Target, the protein component of bacterial ribonuclease P: MLPFKNRLTRKKDHEQVQKLGNFVSLDNIAIKFMPNDLRDVRVGIVVGLKYSKKAVERNLVKRMIREIVQAELKNMEKGVDIVIMARKREEEKTRNINFKKNIQEALTRGQLLIKTKEKI

Starting design, a 73-residue minibinder: SEEQARVNRAMVVWKGMNAVPRMVELGMSDDEAVAELRRRVLPVMAPERVEPFMTDESLRELWREGKERVAAQ

Modelled complex:
Amino acid sequence: MLPFKNRLTRKKDHEQVQKLGNFVSLDNIAIKFMPNDLRDVRVGIVVGLKYSKKAVERNLVKRMIREIVQAELKNMEKGVDIVIMARKREEEKTRNINFKKNIQEALTRGQLLIKTKEKI
Amino acid sequence: SEEQARVNRAMVVWKGMNAVPRMVELGMSDDEAVAELRRRVLPVMAPERVEPFMTDESLRELWREGKERVAAQ
Repeated sequence: MLPFKNRLTRKKDHEQVQKLGNFVSLDNIAIKFMPNDLRDVRVGIVVGLKYSKKAVERNLVKRMIREIVQAELKNMEKGVDIVIMARKREEEKTRNINFKKNIQEALTRGQLLIKTKEKI
Repeated sequence: SEEQARVNRAMVVWKGMNAVPRMVELGMSDDEAVAELRRRVLPVMAPERVEPFMTDESLRELWREGKERVAAQ
């Protein structure tokens, strides 16, 4: 589970990120993010009715995303608030194994991962 | 909006400042640093939202401030 300090919990903070944040979309994942004045990353996870009307499915996906993000925390750039949103695609109905790959790729596209070895 | 512009500026500063320590380590000139900052920010963010904050003058100021920050650490 995400440490409390890494959770984006206040409704106002969630709304600011969703309203004003930079946007990255990849298949079944969308990410919005913006700088914060902290030395930490804070993450909010949204799996809404548009993804599934079944609460069991929403909770499963939310838990899965939470675990994926927790594994990436040490590799994330600090000083940013991030909202990760699950989205339903037609082909996604049969499998959700792409959440890990899609989240990692979306974080890369947003330059949200620390680059320690790479030259560009 | 004014709110959105402030966030867009903060994004440019945040991404630029993350790059500055390595750029200082590599000994970049001012011209090289401005080019590198532009290369790192423009392709990733919506250009029309960040280009107003990525003028040559703005990026030189960001580089100057970033160097000062690294020197103070």

The binder's first helix lay across target Lys19 and Leu20, the strand residues Phe33 to Pro35, and the loop around Lys78. Its second helix met target Gly110 and Gln111. Nothing here was measured: all structures and outcomes were computed. Each candidate was made from, and compared with, the best design so far, called the template.

The first candidate, Glu3 to Lys with Arg39 to Met, was predicted to bind about as well as the template. The charge reversal removed a salt bridge to target Lys19 but kept packing on target Leu20, while position 39 had no lasting contact. Binder Arg40 also lost its backbone hydrogen bond to target Gln111, so neither link seemed indispensable.

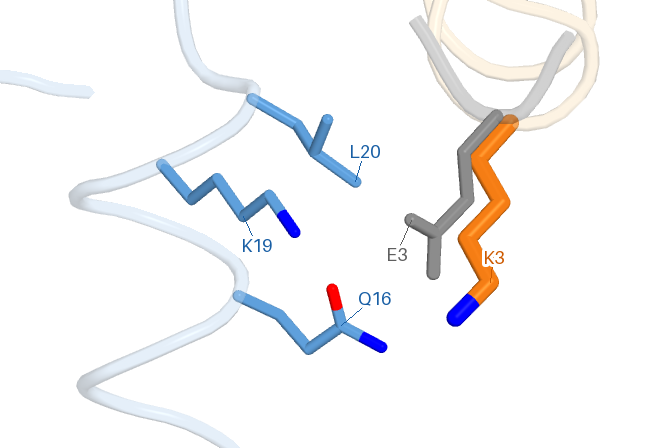
Glu3 to Lys beside target Gln16, Lys19 and Leu20, with the old side chain gray, the new one orange and the target blue. Each close-up shows one of several predicted models, with close polar atoms joined by dashes; the discussion ignores those that don't recur across predictions.

With Gln4 to Phe and Ala10 to Asp, the complex was likely looser. Phenylalanine still rested on target Leu20 but could not reproduce glutamine's hydrogen bond to its backbone. Aspartate put a charge against the nonpolar ring of target Pro35. Either could have been costly.

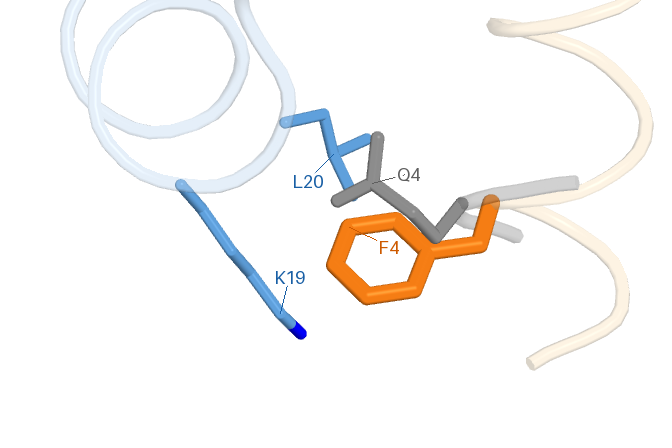
Gln4 to Phe with target Lys19 and Leu20.

Glu51 to Ser helped predicted binding and became the template. Neither residue at this third-helix position stayed in touch with the target, and binder Val44 lost its packing on target Gly110, so the contacts did not explain the gain.

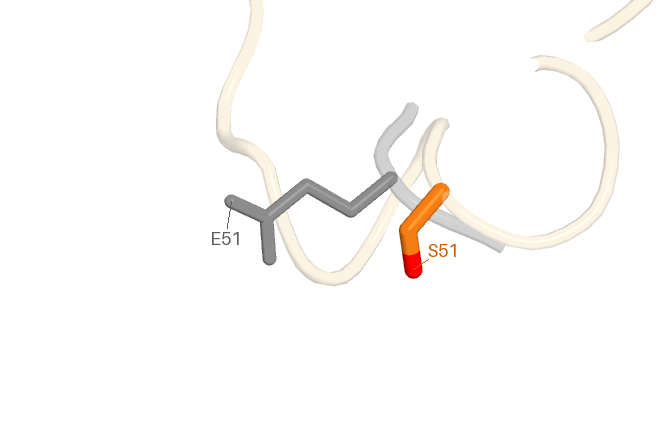
Glu51 to Ser, with no target residue near enough to draw.

The form carrying Leu26 to Ile and Glu36 to Ile gripped less tightly in the model. Both positions had leaned on Ile120, the target's last residue; Ile36 still did, but Ile26 only grazed it. Beta-branched isoleucine may have suited these helices less well, though the mutations were not separated.

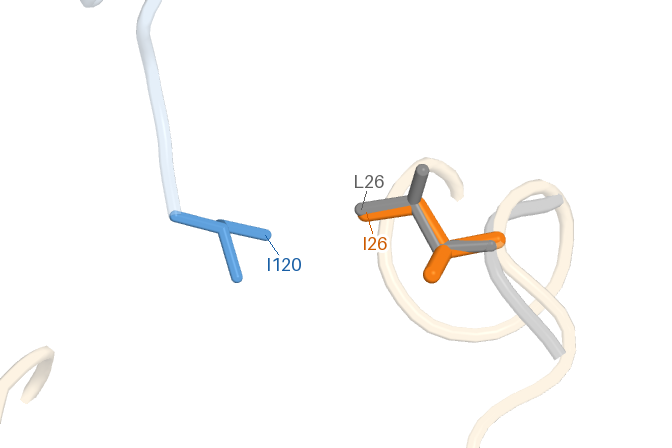
Leu26 to Ile near target Ile120, with the old binder overlaid on the new pose.

Arg40 to Lys presumably made an inferior binder. The second-helix arginine had bonded through its backbone to target Gln111, despite sitting near the like charge of target Lys115. Lysine hardly reached Gln111, and binder Met11 slipped off target Met34. Positive charge alone evidently could not replace arginine.

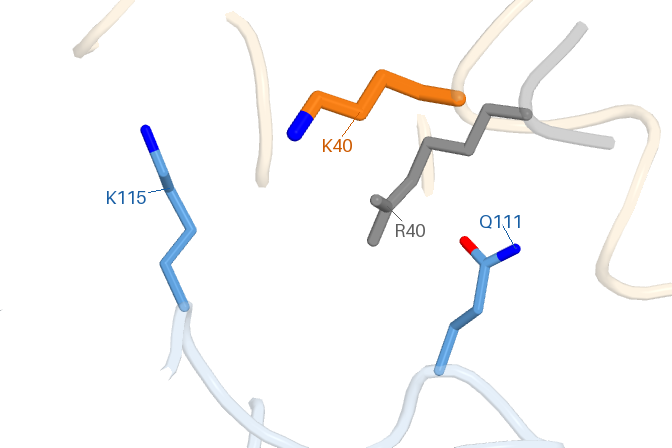
Arg40 to Lys with target Gln111 and Lys115.

Met23 to Gly was predicted to bind far worse than the template. The first-helix methionine had packed against target Ile120, and glycine offered no side chain to do so. Losing that contact may have mattered in this template, as may glycine's tendency to loosen helices.

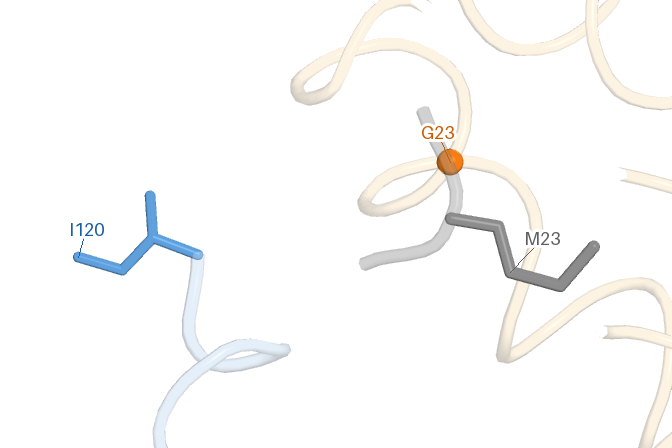
Met23 to Gly near target Ile120.

The complex bearing Val44 to Trp was likely looser. Valine had rested on target Gln111; tryptophan also reached target Phe33 and bonded to the backbone of target Gly110. However, binder Lys15 lost its own bond to Gly110, and binder Trp14 its bond to target Gly79. The large ring probably disturbed its neighbors' fit.

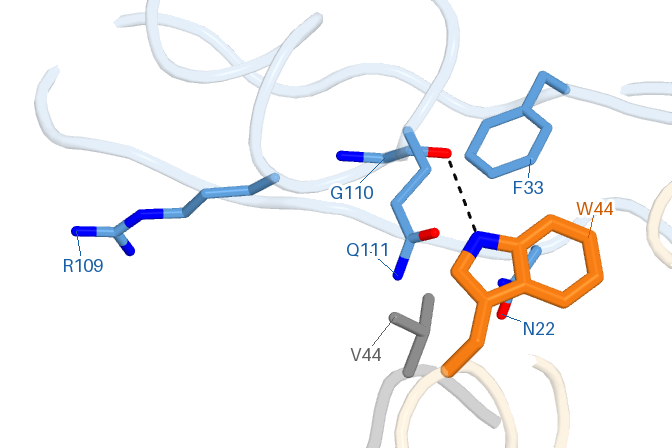
Val44 to Trp among target Asn22, Phe33, Gly110 and Gln111.

Gln4 to Asn with Arg22 to Gln hurt computed binding. The shorter asparagine lost the hydrogen bond to target Leu20 and scarcely touched it. Binder position 22 traded packing on target Ile120 for a bond to the backbone of target Thr116. Glutamine's reach at position 4 may have mattered, but it was not tested alone.

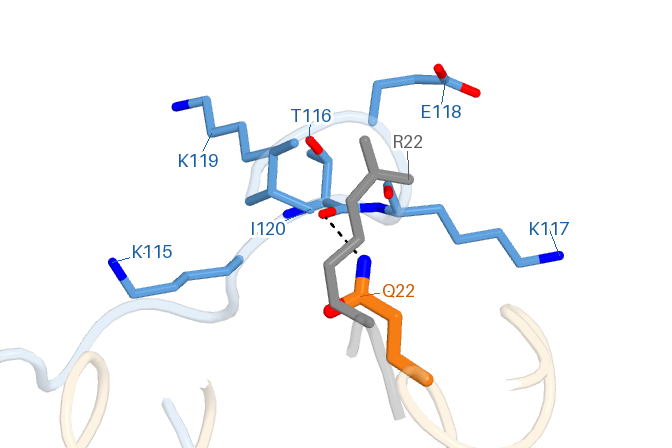
Arg22 to Gln beside target Lys115 through Ile120.

The Glu3 to Ile and Asn18 to Arg form was expected to grip less tightly. Isoleucine kept the packing on target Leu20 but gave up polar links to target Gln16 and Lys19. Arginine turned a simple contact with target Glu77 into a salt bridge, which was not enough to make the pair favorable.

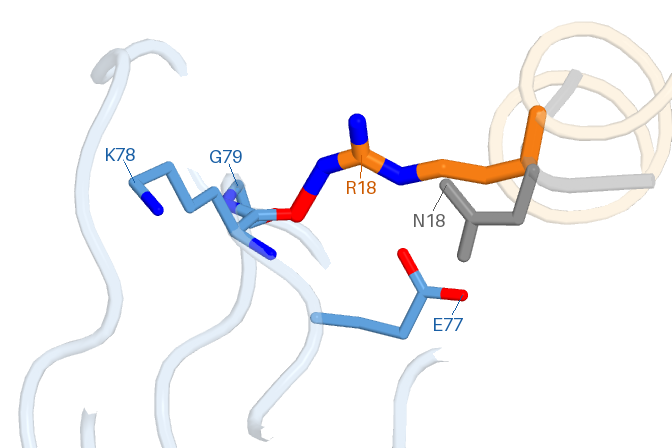
Asn18 to Arg with target Glu77, Lys78 and Gly79.

Asn18 to Gln with Arg40 to Gly presumably left the binder inferior to the template. Glutamine lay against target Glu77 much as asparagine had, whereas glycine lost hold of target Gln111. Given the lysine result, position 40 was the likelier cause, even with the like charge near target Lys115 removed.

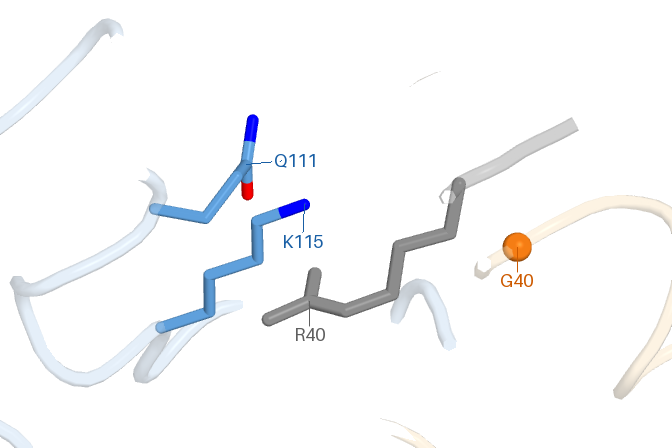
Arg40 to Gly with target Gln111 and Lys115.

The candidate with Glu3 to His and Arg22 to Met bound far worse in the prediction. Histidine kept only the contact with target Leu20, and methionine lay on target Lys117 instead of Ile120. Since Glu3 had once been replaced without penalty, suspicion fell on position 22, though neither mutation was isolated.

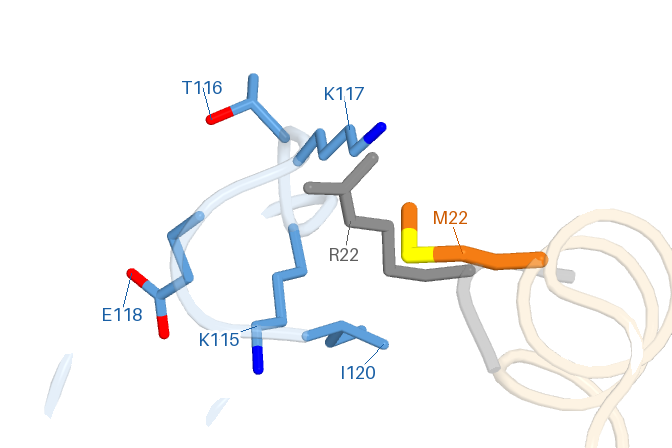
Arg22 to Met near target Lys115, Lys117 and Ile120.

With Val44 to Asn, the complex was likely no different from the template's. Packing on target Gln111 gave way to hydrogen bonds with target Asn22 and the backbone of target Arg109. This spot appeared to accept a compact side chain, polar or not.

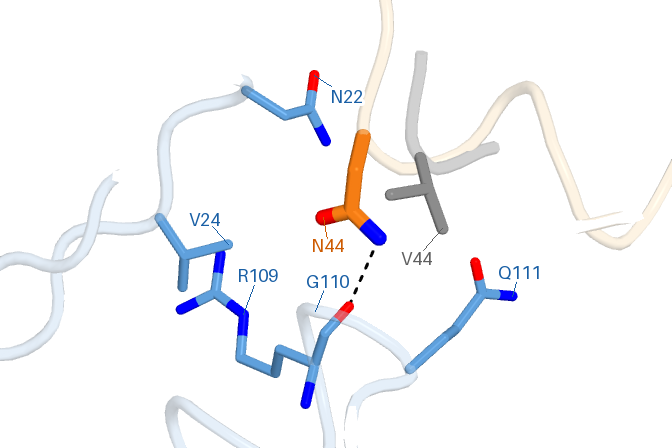
Val44 to Asn among target Asn22, Val24 and Arg109 through Gln111.

Lys15 to Leu with Arg49 to Lys helped modelled binding, and both were carried into the template. Lysine 15 had hydrogen-bonded to target Gly110 and Gln111; leucine packed on Gln111 instead. Binder Val44 gained packing on Gly110 and a backbone bond to target Asn22, while position 49 made no lasting contact. Leucine may have seated the helices better by sparing the burial of a charge, but the credit belonged to the pair.

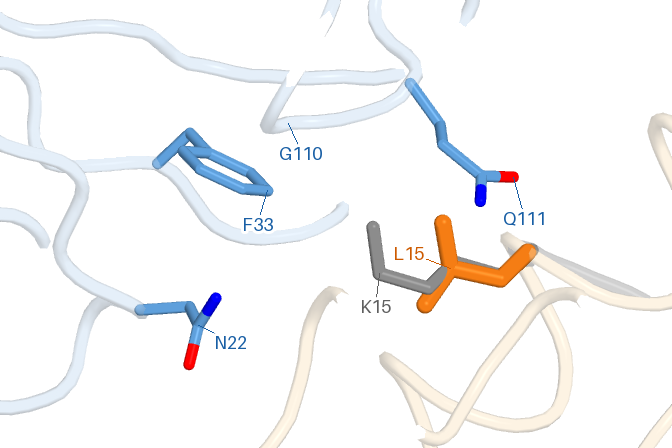
Lys15 to Leu among target Asn22, Phe33, Gly110 and Gln111.

The Met23 to Gly and Pro43 to Gly form was predicted to grip about as tightly as the new template. Gly43 only brushed target Arg109 and Gln111. Met23 no longer touched the target in this template, which might explain why its removal now seemed harmless, although Gly43 could have compensated.

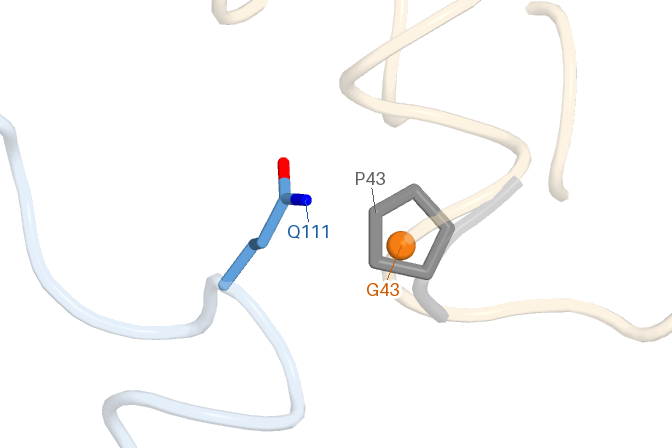
Pro43 to Gly near target Gln111.

Met28 to Leu with Ser58 to Ala presumably left binding on par with the template. Leu28, in a loop, just skimmed target Ile120, and position 58, in the fourth helix, stayed clear of the target.

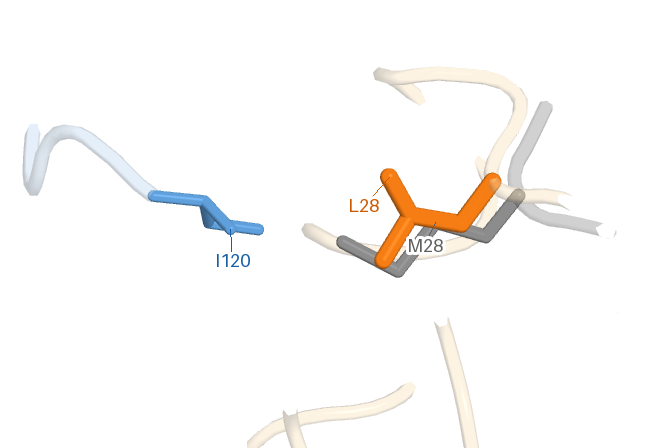
Met28 to Leu near target Ile120.

Met28 to Leu alone was also predicted to bind about equally well. Neither side chain held a contact this time, consistent with a conservative swap outside the interface.

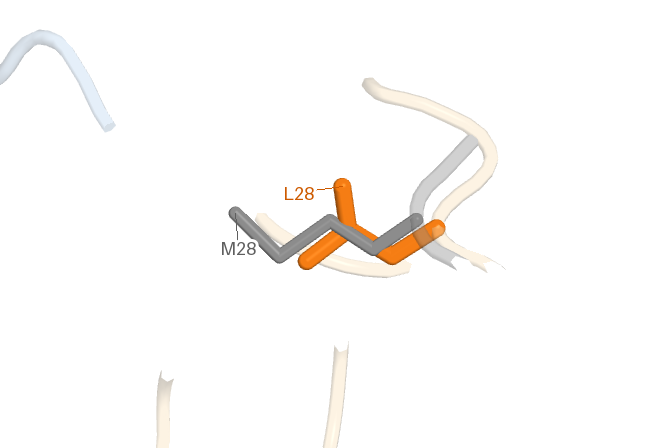
Met28 to Leu, with no target residue within drawing range.

With Glu2 to Pro, the complex was likely about as tight as before. Neither residue engaged the target, and proline is generally tolerated at the start of a helix.

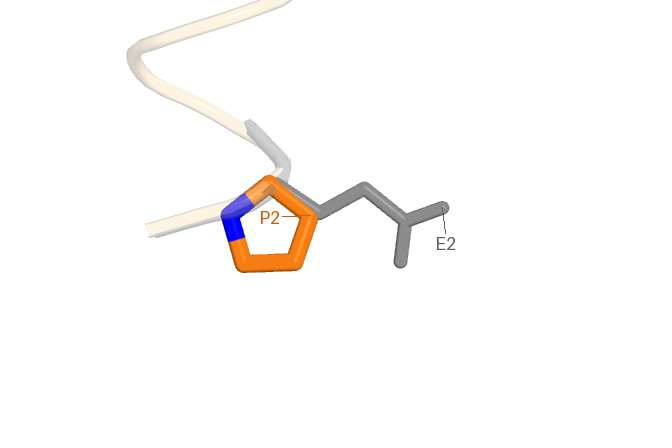
Glu2 to Pro, with no target residue close enough to show.

The best design combined Lys15 to Leu, Arg49 to Lys and Glu51 to Ser. It had a confidently modelled interface and was predicted to bind far better than the start.

Final design: SEEQARVNRAMVVWLGMNAVPRMVELGMSDDEAVAELRRRVLPVMAPEKVSPFMTDESLRELWREGKERVAAQ

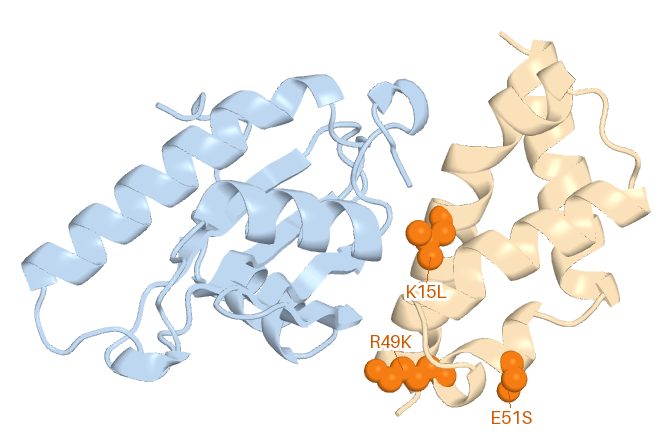
The final complex, target pale blue and binder pale orange, with side chains that differ from the start as orange spheres.

The predictions favored a largely nonpolar first-helix face. Binder Val7, Ala10 and Met11 covered target Leu20 and Phe33 to Pro35, while Trp14 packed among target Pro35, Val80 and Leu112 and bonded to the backbone of target Lys78 and Gly79. Of these binder residues only Ala10 was varied, so their importance was inferred mainly from structure. Around this core, the favored designs kept Gln4 to bond with the backbone of target Leu20 and Asn18 beside target Glu77. Near target Gly110 and Gln111, the model preferred arginine at binder position 40, a compact residue at 44, and Leu15 together with Lys49. Ser51 helped without a direct contact.

The predictions argued against bulk at position 44 and lysine at 40 and, less certainly, against a charge at 10 or replacing Gln4 or Arg22. Removing Met23 was costly while it touched target Ile120. Added hydrogen bonds or salt bridges did not by themselves assure better predicted binding.